Designing a nanobody against a Parabacteroides DUF6429 protein

The target is a DUF6429 domain-containing protein from unclassified Parabacteroides, possibly one domain of it: MKTIDEVKRDLTLILLYLNSWEEQAHVPYRRSWKGYDFDDIDKLIEQEFISGKHTSKSISFYEEGIAKAKELAKEYGIEV

The starting nanobody, numbered sequentially along its chain: EVQLVESGGGLVQAGGSLRLSCVASGIDLSLNLMAWYRQPPGNERDWVATIRKEKTYYADSVKGRFTVSRDNAKNTLYLQMNSLEPEDTATYYCWDYEDRIWGQGTLVTVSS

A model of the two together, with the target as the first chain:
Amino acid sequence: MKTIDEVKRDLTLILLYLNSWEEQAHVPYRRSWKGYDFDDIDKLIEQEFISGKHTSKSISFYEEGIAKAKELAKEYGIEV
Amino acid sequence: EVQLVESGGGLVQAGGSLRLSCVASGIDLSLNLMAWYRQPPGNERDWVATIRKEKTYYADSVKGRFTVSRDNAKNTLYLQMNSLEPEDTATYYCWDYEDRIWGQGTLVTVSS
């Protein structure tokens, strides 16, 4: 059973993905604006799902982060 | 005060090899999406190669001849260019997608 904090972090990663855009880079490169709890963002960076400097207004996804966001979205009944 | 500085360009005969370096300061390259681009004389910048972590990607025109790599301890991105052709003549730039910064470029001239 997930804690409230774990659910919040799951939802943060899902929202980052749902609000993300693909930038032109000749390779898969997906970014999303920050605007979520800093502790959740920091944990997602620590887990290497996303990357972003403290001073940056956006993050970028790792492939593992995209895969995880899709897995979590499905778990929460969200079609992506 | 983020800076990317390319070096290693020069004049080389067709069939030859060069290794370009891109040294970063003010940032840590280890997890960034980094690329090499090149601008042939009188043309637009063309994508050459991209690296993030251990994944590498190449333009079709350079596959098998060029290798992008990085040395995290030296905070340096490399481009090993083998079997050079006159069509590879260009100014080569490194690009940091995360920080949106270009280097100043290093000129590579391949003579026939």

All structures and binding changes here are computed from modelled interfaces rather than measured.

The first design, I27A/L33I/E98R, is expected to reduce affinity, so the starting nanobody remains the parent, the best design so far. In CDR3, E98 forms a salt bridge with target R31 and hydrogen bonds with target Y29 and S60. Arginine reverses the charge and lies against target S51 and G52 instead. In CDR1, I33 trades target V27 for Y62, and A27 gives up only a marginal contact. The binder moves, and the lost polar contacts may contribute to the decline.

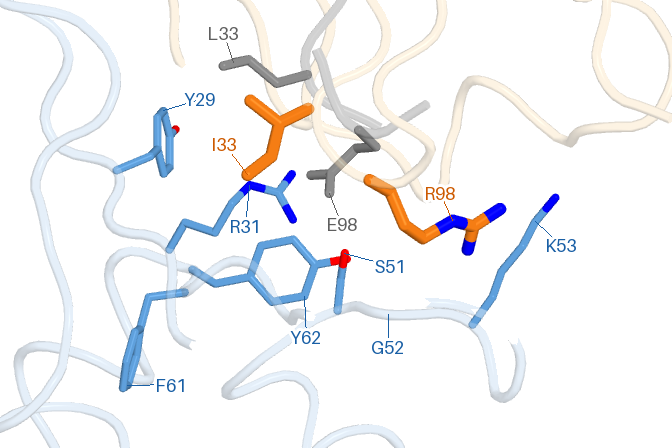
E98R and L33I near target Y29, R31, S51 and Y62, with old side chains gray, new ones orange and target residues blue. Each close-up shows one of several predicted models, with close polar atoms joined by dashes; the description keeps to bonds found in a majority of the models.

With L33M/Y97M, predicted binding is much weaker, and the model cannot place the binder reliably. In the parent, L33 and CDR3's Y97 both rest against target Y29, and Y97 also hydrogen-bonds to the backbone of target A25. Flexible methionines may be poor substitutes for these more rigid shapes.

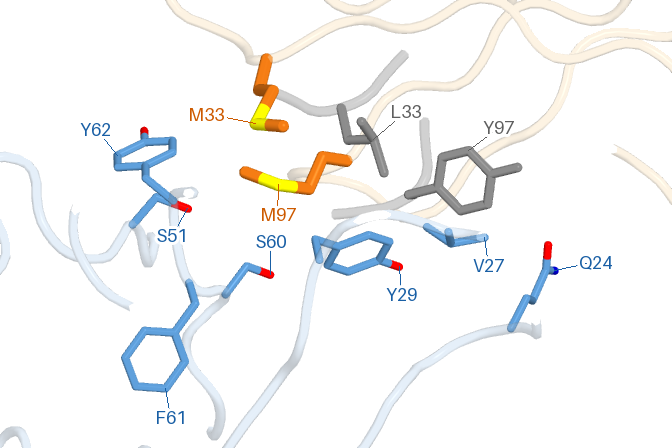
Y97M and L33M with target Q24, V27, Y29 and Y62.

L33R/T50S is expected to reduce affinity sharply, again leaving the orientation uncertain. Both L33 and CDR2's T50 cover target V27 in the parent. Arginine brings charge to this nonpolar patch and serine removes a methyl group, so either could be responsible.

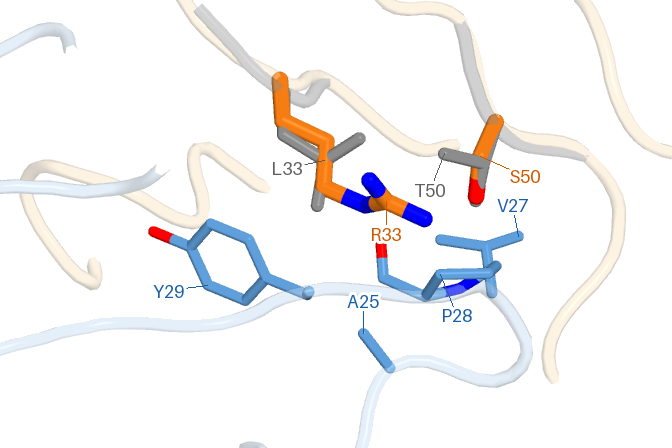
L33R and T50S superimposed on the parent's pose, beside target V27, P28 and Y29.

Predicted binding is essentially unchanged by I27V/K53Q/E98Q, and the parent stays. Binder Q53, in CDR2, loses the salt bridge to target E48 but still touches Y62. Q98 loses the bridge to target R31 while keeping its hydrogen bonds, and position 27 loses a faint contact. Neither bridge seems essential.

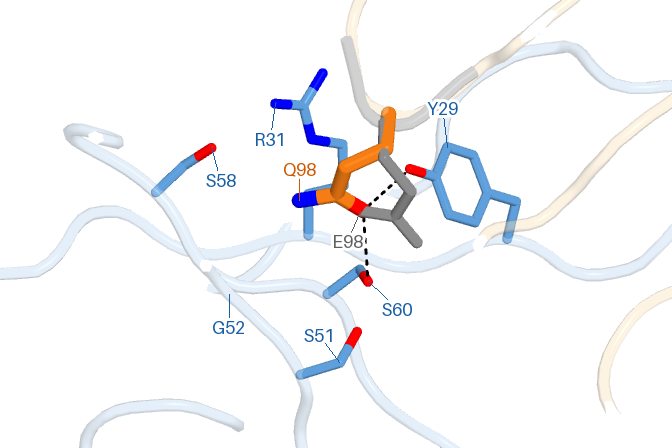
E98Q with target Y29, R31 and S60.

D28I/E98Q/D99N is expected to enhance affinity and becomes the parent. The binder settles differently, with Q98 hydrogen-bonding to target S51 and leaning on Y62. N99 gives up the salt bridge to target K53, and position 28 stays off the interface. Binder N32 and framework Y37 gain hydrogen bonds to target Y62 and Q24, respectively, while CDR2's R52 leaves target S60, F61 and Y62 to pair with E64. The new arrangement may explain the gain, but E98Q brought none with its earlier companions, so no single edit earns the credit.

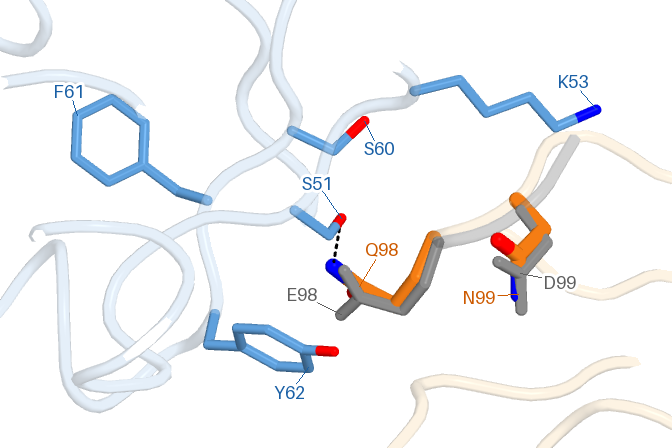
E98Q and D99N near target S51, K53 and Y62, with the earlier binder overlaid on this design's pose.

For R100M/I101Y, both in CDR3, predicted binding is far weaker. R100 forms a salt bridge with target E23 and a hydrogen bond with Y29, despite sitting near the positive target R31. Methionine keeps only the contact with R31, and Y101 finds no lasting partner. Losing the polar contacts plausibly outweighs any relief from charge repulsion.

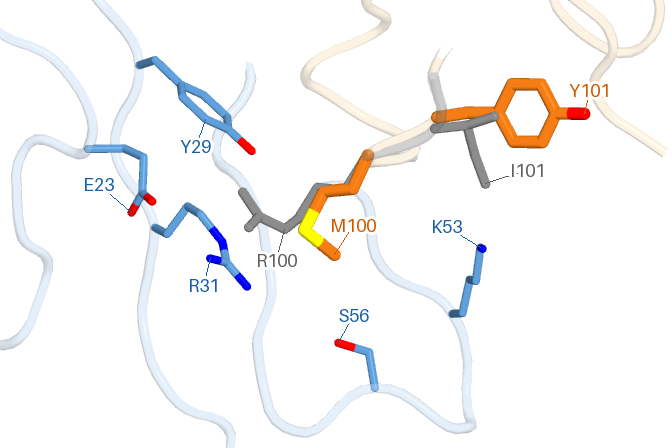
R100M and I101Y with target E23, Y29, R31 and K53.

K53H/Y97V/Q98F is expected to lower affinity substantially. Binder H53 holds target E64 by a hydrogen bond in place of a salt bridge. V97 still touches target Y29 but loses tyrosine's hydrogen bonds to Q24 and Y29. F98 touches more of the target yet no longer bonds to S51, and the hydrogen bonds from binder N32 and Y37 also disappear. Added nonpolar contact apparently cannot replace this network.

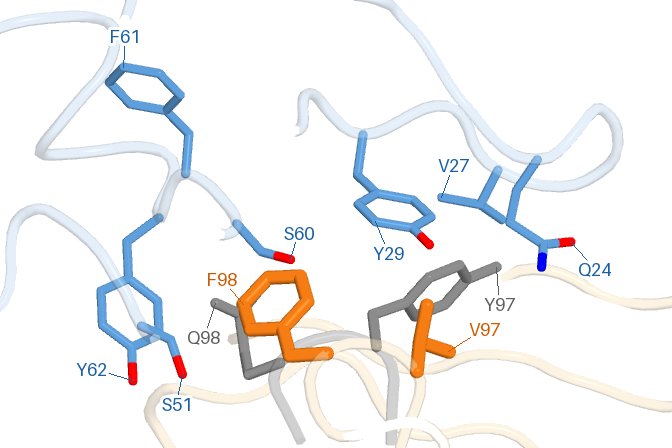
Q98F and Y97V with target Q24, Y29, S51 and Y62.

L33F/K53R leaves predicted binding about the same and is not kept. Where leucine touches only target Y29, phenylalanine also reaches V27, P28 and E63. Binder R53 preserves the bridge to target E64, while Y97 loses its packing against target Q24. The broader contact brings no net benefit here.

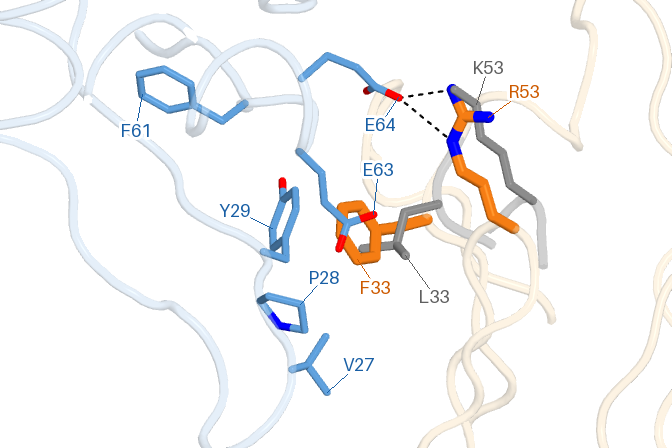
L33F and K53R with target V27, P28, Y29 and E64.

Predicted binding is weaker with T50V/Y57F/N99D. V50 touches target V27 as threonine does, but CDR2's F57 keeps only P28, and framework W47 also loses V27. D99 restores a negative charge without restoring the bridge to target K53. Thinner coverage of target V27 is one possible cause.

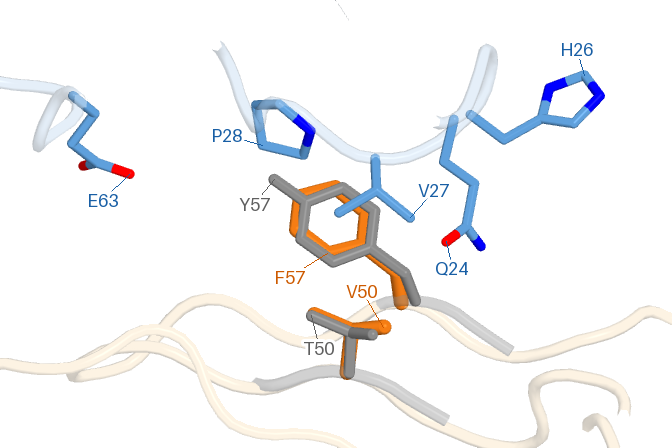
Y57F and T50V with target H26, V27 and P28.

K55R/Q98W is expected to reduce affinity greatly. In CDR2, R55 adds target E64 to lysine's salt bridge with E63. W98, however, leaves target S51 and Y62 for R31, I59 and S60. The binder repositions, losing the N32 and Y37 hydrogen bonds. Together with Q98F, this suggests that a bulky aromatic fits poorly at position 98.

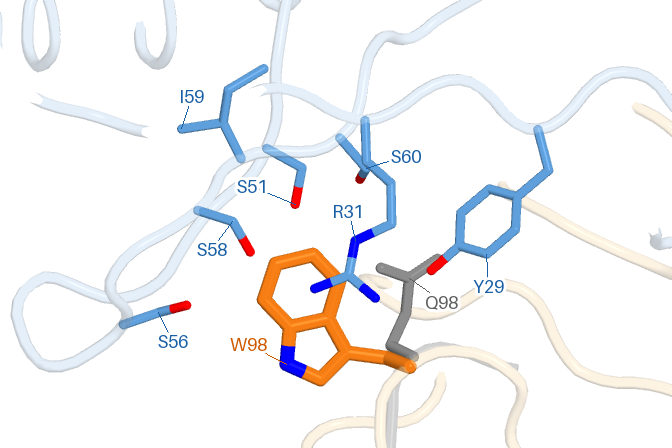
Q98W near target R31, S51, I59 and S60, with the parent overlaid on this design's pose.

L31V/Y97K makes predicted binding much weaker, with no dependable binding geometry. The parent's L31, in CDR1, only grazes target E48 and Y62, whereas Y97 is closely engaged with target Q24 and Y29. Exchanging that ring for a flexible, charged chain is the likelier cause.

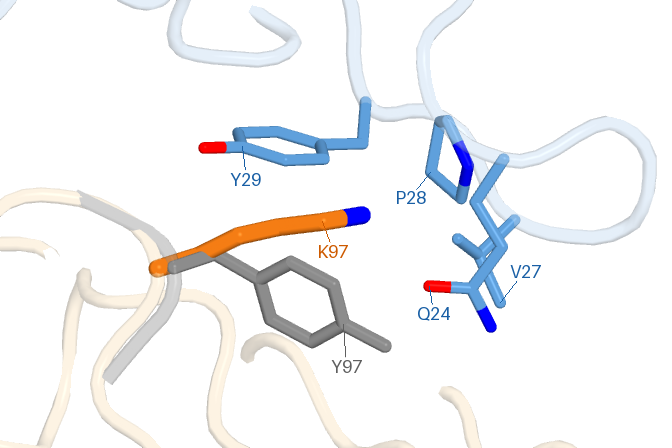
Y97K superimposed on the parent's pose, beside target Q24, V27 and Y29.

A large drop in affinity is expected from R52H/R100W, for which the model finds no convincing arrangement. The parent's arginines pair with target E64 and E23, respectively. Histidine is shorter and mostly neutral, and tryptophan is uncharged, so both salt bridges are probably forfeited.

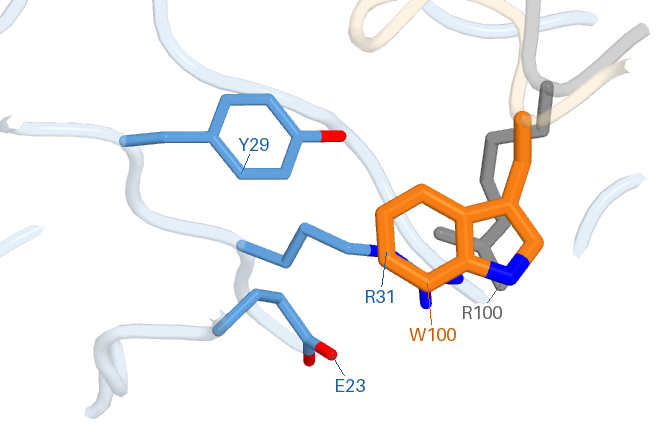
R100W with target E23, Y29 and R31.

Predicted binding is also far weaker for R52K/Y57L, and the binder's placement is doubtful. Lysine keeps the charge that pairs with target E64 but lacks arginine's broad hydrogen-bonding group. Leucine removes the flat ring covering target V27 and P28. Either change could matter.

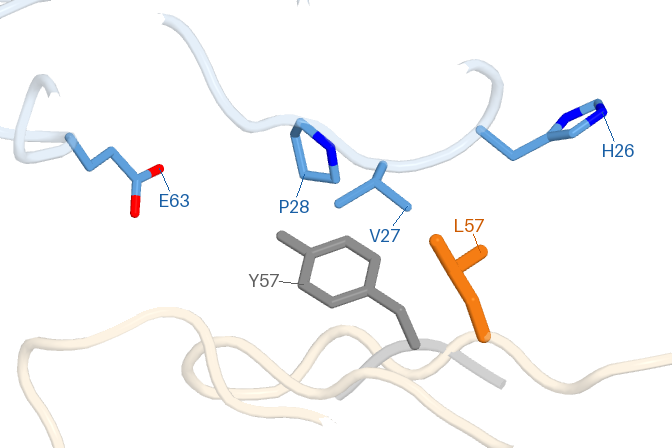
Y57L with target H26, V27, P28 and E63.

T50I/Y97S is expected to reduce affinity markedly and yields no trustworthy complex. Isoleucine adds bulk where T50 meets target V27, while serine is probably too short to span target Q24 and Y29 as Y97 does. A hydroxyl without the ring may be insufficient.

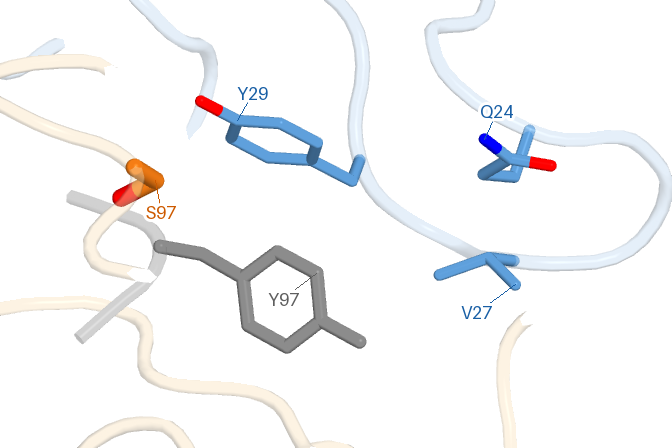
Y97S with target Q24, V27 and Y29.

With L29I/L33F, predicted binding is stronger, and this design becomes the parent. F33 spreads across target V27, P28, Y29 and E63, a largely nonpolar surface suited to an aromatic ring. Binder L31 gains contact with target E48, R52 with target Y62, and N99's backbone hydrogen-bonds to target K53. Binder position 29 stays off the interface. Because L33F gave no gain alongside K53R, I29 may help by shaping CDR1, or R53 may have masked a benefit.

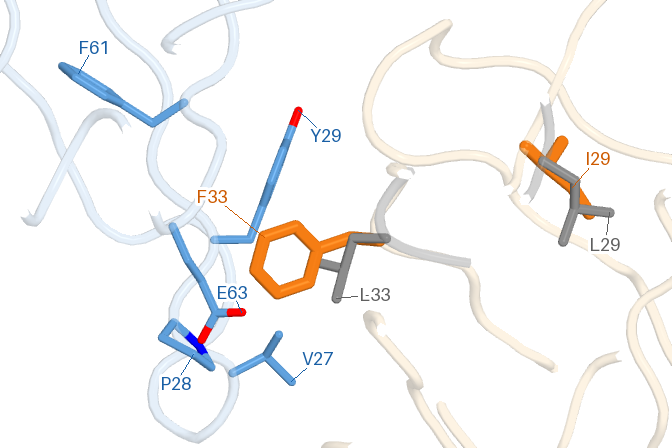
L33F and L29I with target V27, P28, Y29 and E63.

R52N/I101T is expected to reduce affinity severely. In this parent, R52 lies against target Y62 and bridges both E63 and E64, but the short, neutral asparagine only brushes E63. Neighboring contacts from binder L31, N32 and F33 are lost too. Position 101 gives up merely a faint touch on target K53, which points to R52N as the main cause.

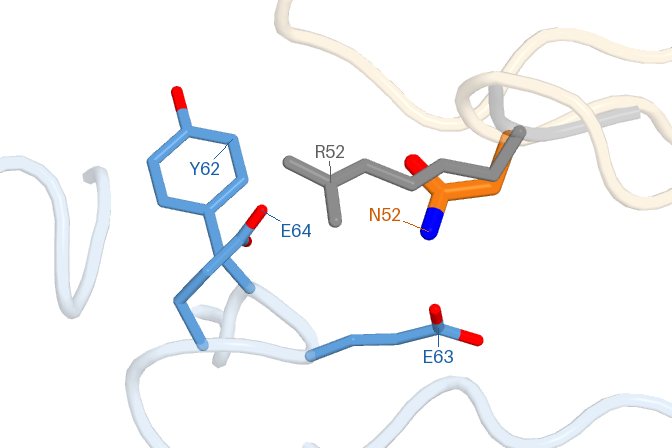
R52N with target Y62, E63 and E64.

Y97R/R100Q gives much weaker predicted binding and an unresolved orientation. The edits remove the ring resting on target Y29 and the charge paired with target E23. An arginine at position 97 apparently replaces neither.

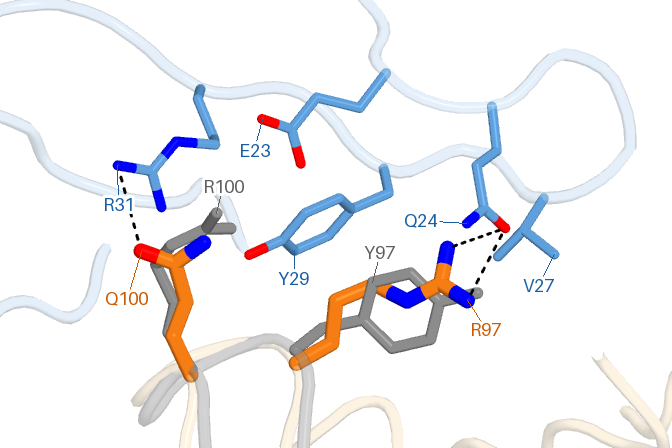
Y97R and R100Q with target E23, Q24, Y29 and R31.

N32E/K53R/R100E is expected to leave affinity about level, so the parent stays. E32 preserves the hydrogen bond to target Y62, and binder R53 adds target E48 and Y62 to its bridge with E64. E100 gives up target E23 and Y29 but pairs with R31. The binder reorients, with R52 gaining hydrogen bonds to target S51, S60 and F61 while F33 loses P28 and E63. These exchanges seem to balance, so position 100 need not be positive.

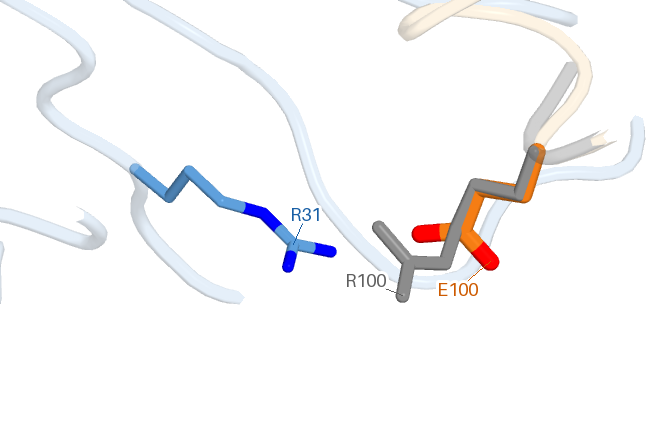
R100E beside target R31, with the parent overlaid on this design's pose.

The best design overall carries D28I/L29I/L33F/E98Q/D99N. It has a confidently modelled interface and far stronger predicted binding than the starting nanobody: EVQLVESGGGLVQAGGSLRLSCVASGIIISLNFMAWYRQPPGNERDWVATIRKEKTYYADSVKGRFTVSRDNAKNTLYLQMNSLEPEDTATYYCWDYQNRIWGQGTLVTVSS

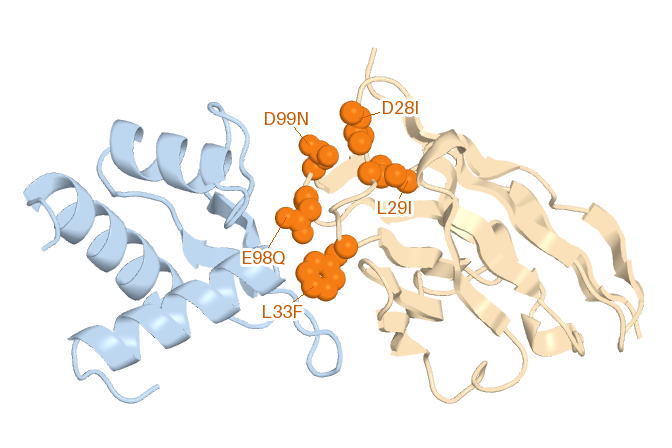
The whole final complex, with the target pale blue, the binder pale orange and side chains that differ from the start as orange spheres.

The predictions favor a binder that covers the target loop from Q24 to Y29 with aromatic side chains. Binder Y97 appears central, since every design replacing it fares far worse, although each also carries other edits. F33, W47, T50 and Y57 cover the surface around target V27, and Y37 hydrogen-bonds to target Q24.

Around this patch, the predictions favor matched polar partners. Target E63 and E64 call for positive side chains, above all binder R52, supported by K55 and the more tolerant position 53. Binder Q98 and N32 supply hydrogen bonds to target S51 and Y62. Position 100 does best with a charge, either arginine for target E23 or, in one combination, glutamate for target R31. Binder I28, I29 and N99 belong to the favored combination, though their individual contributions are unknown.

The changes to avoid, on these predictions, are replacing binder Y97 or R52, removing the tyrosine at 57, putting arginine at 33, placing arginine or a bulky aromatic at 98, and leaving position 100 uncharged.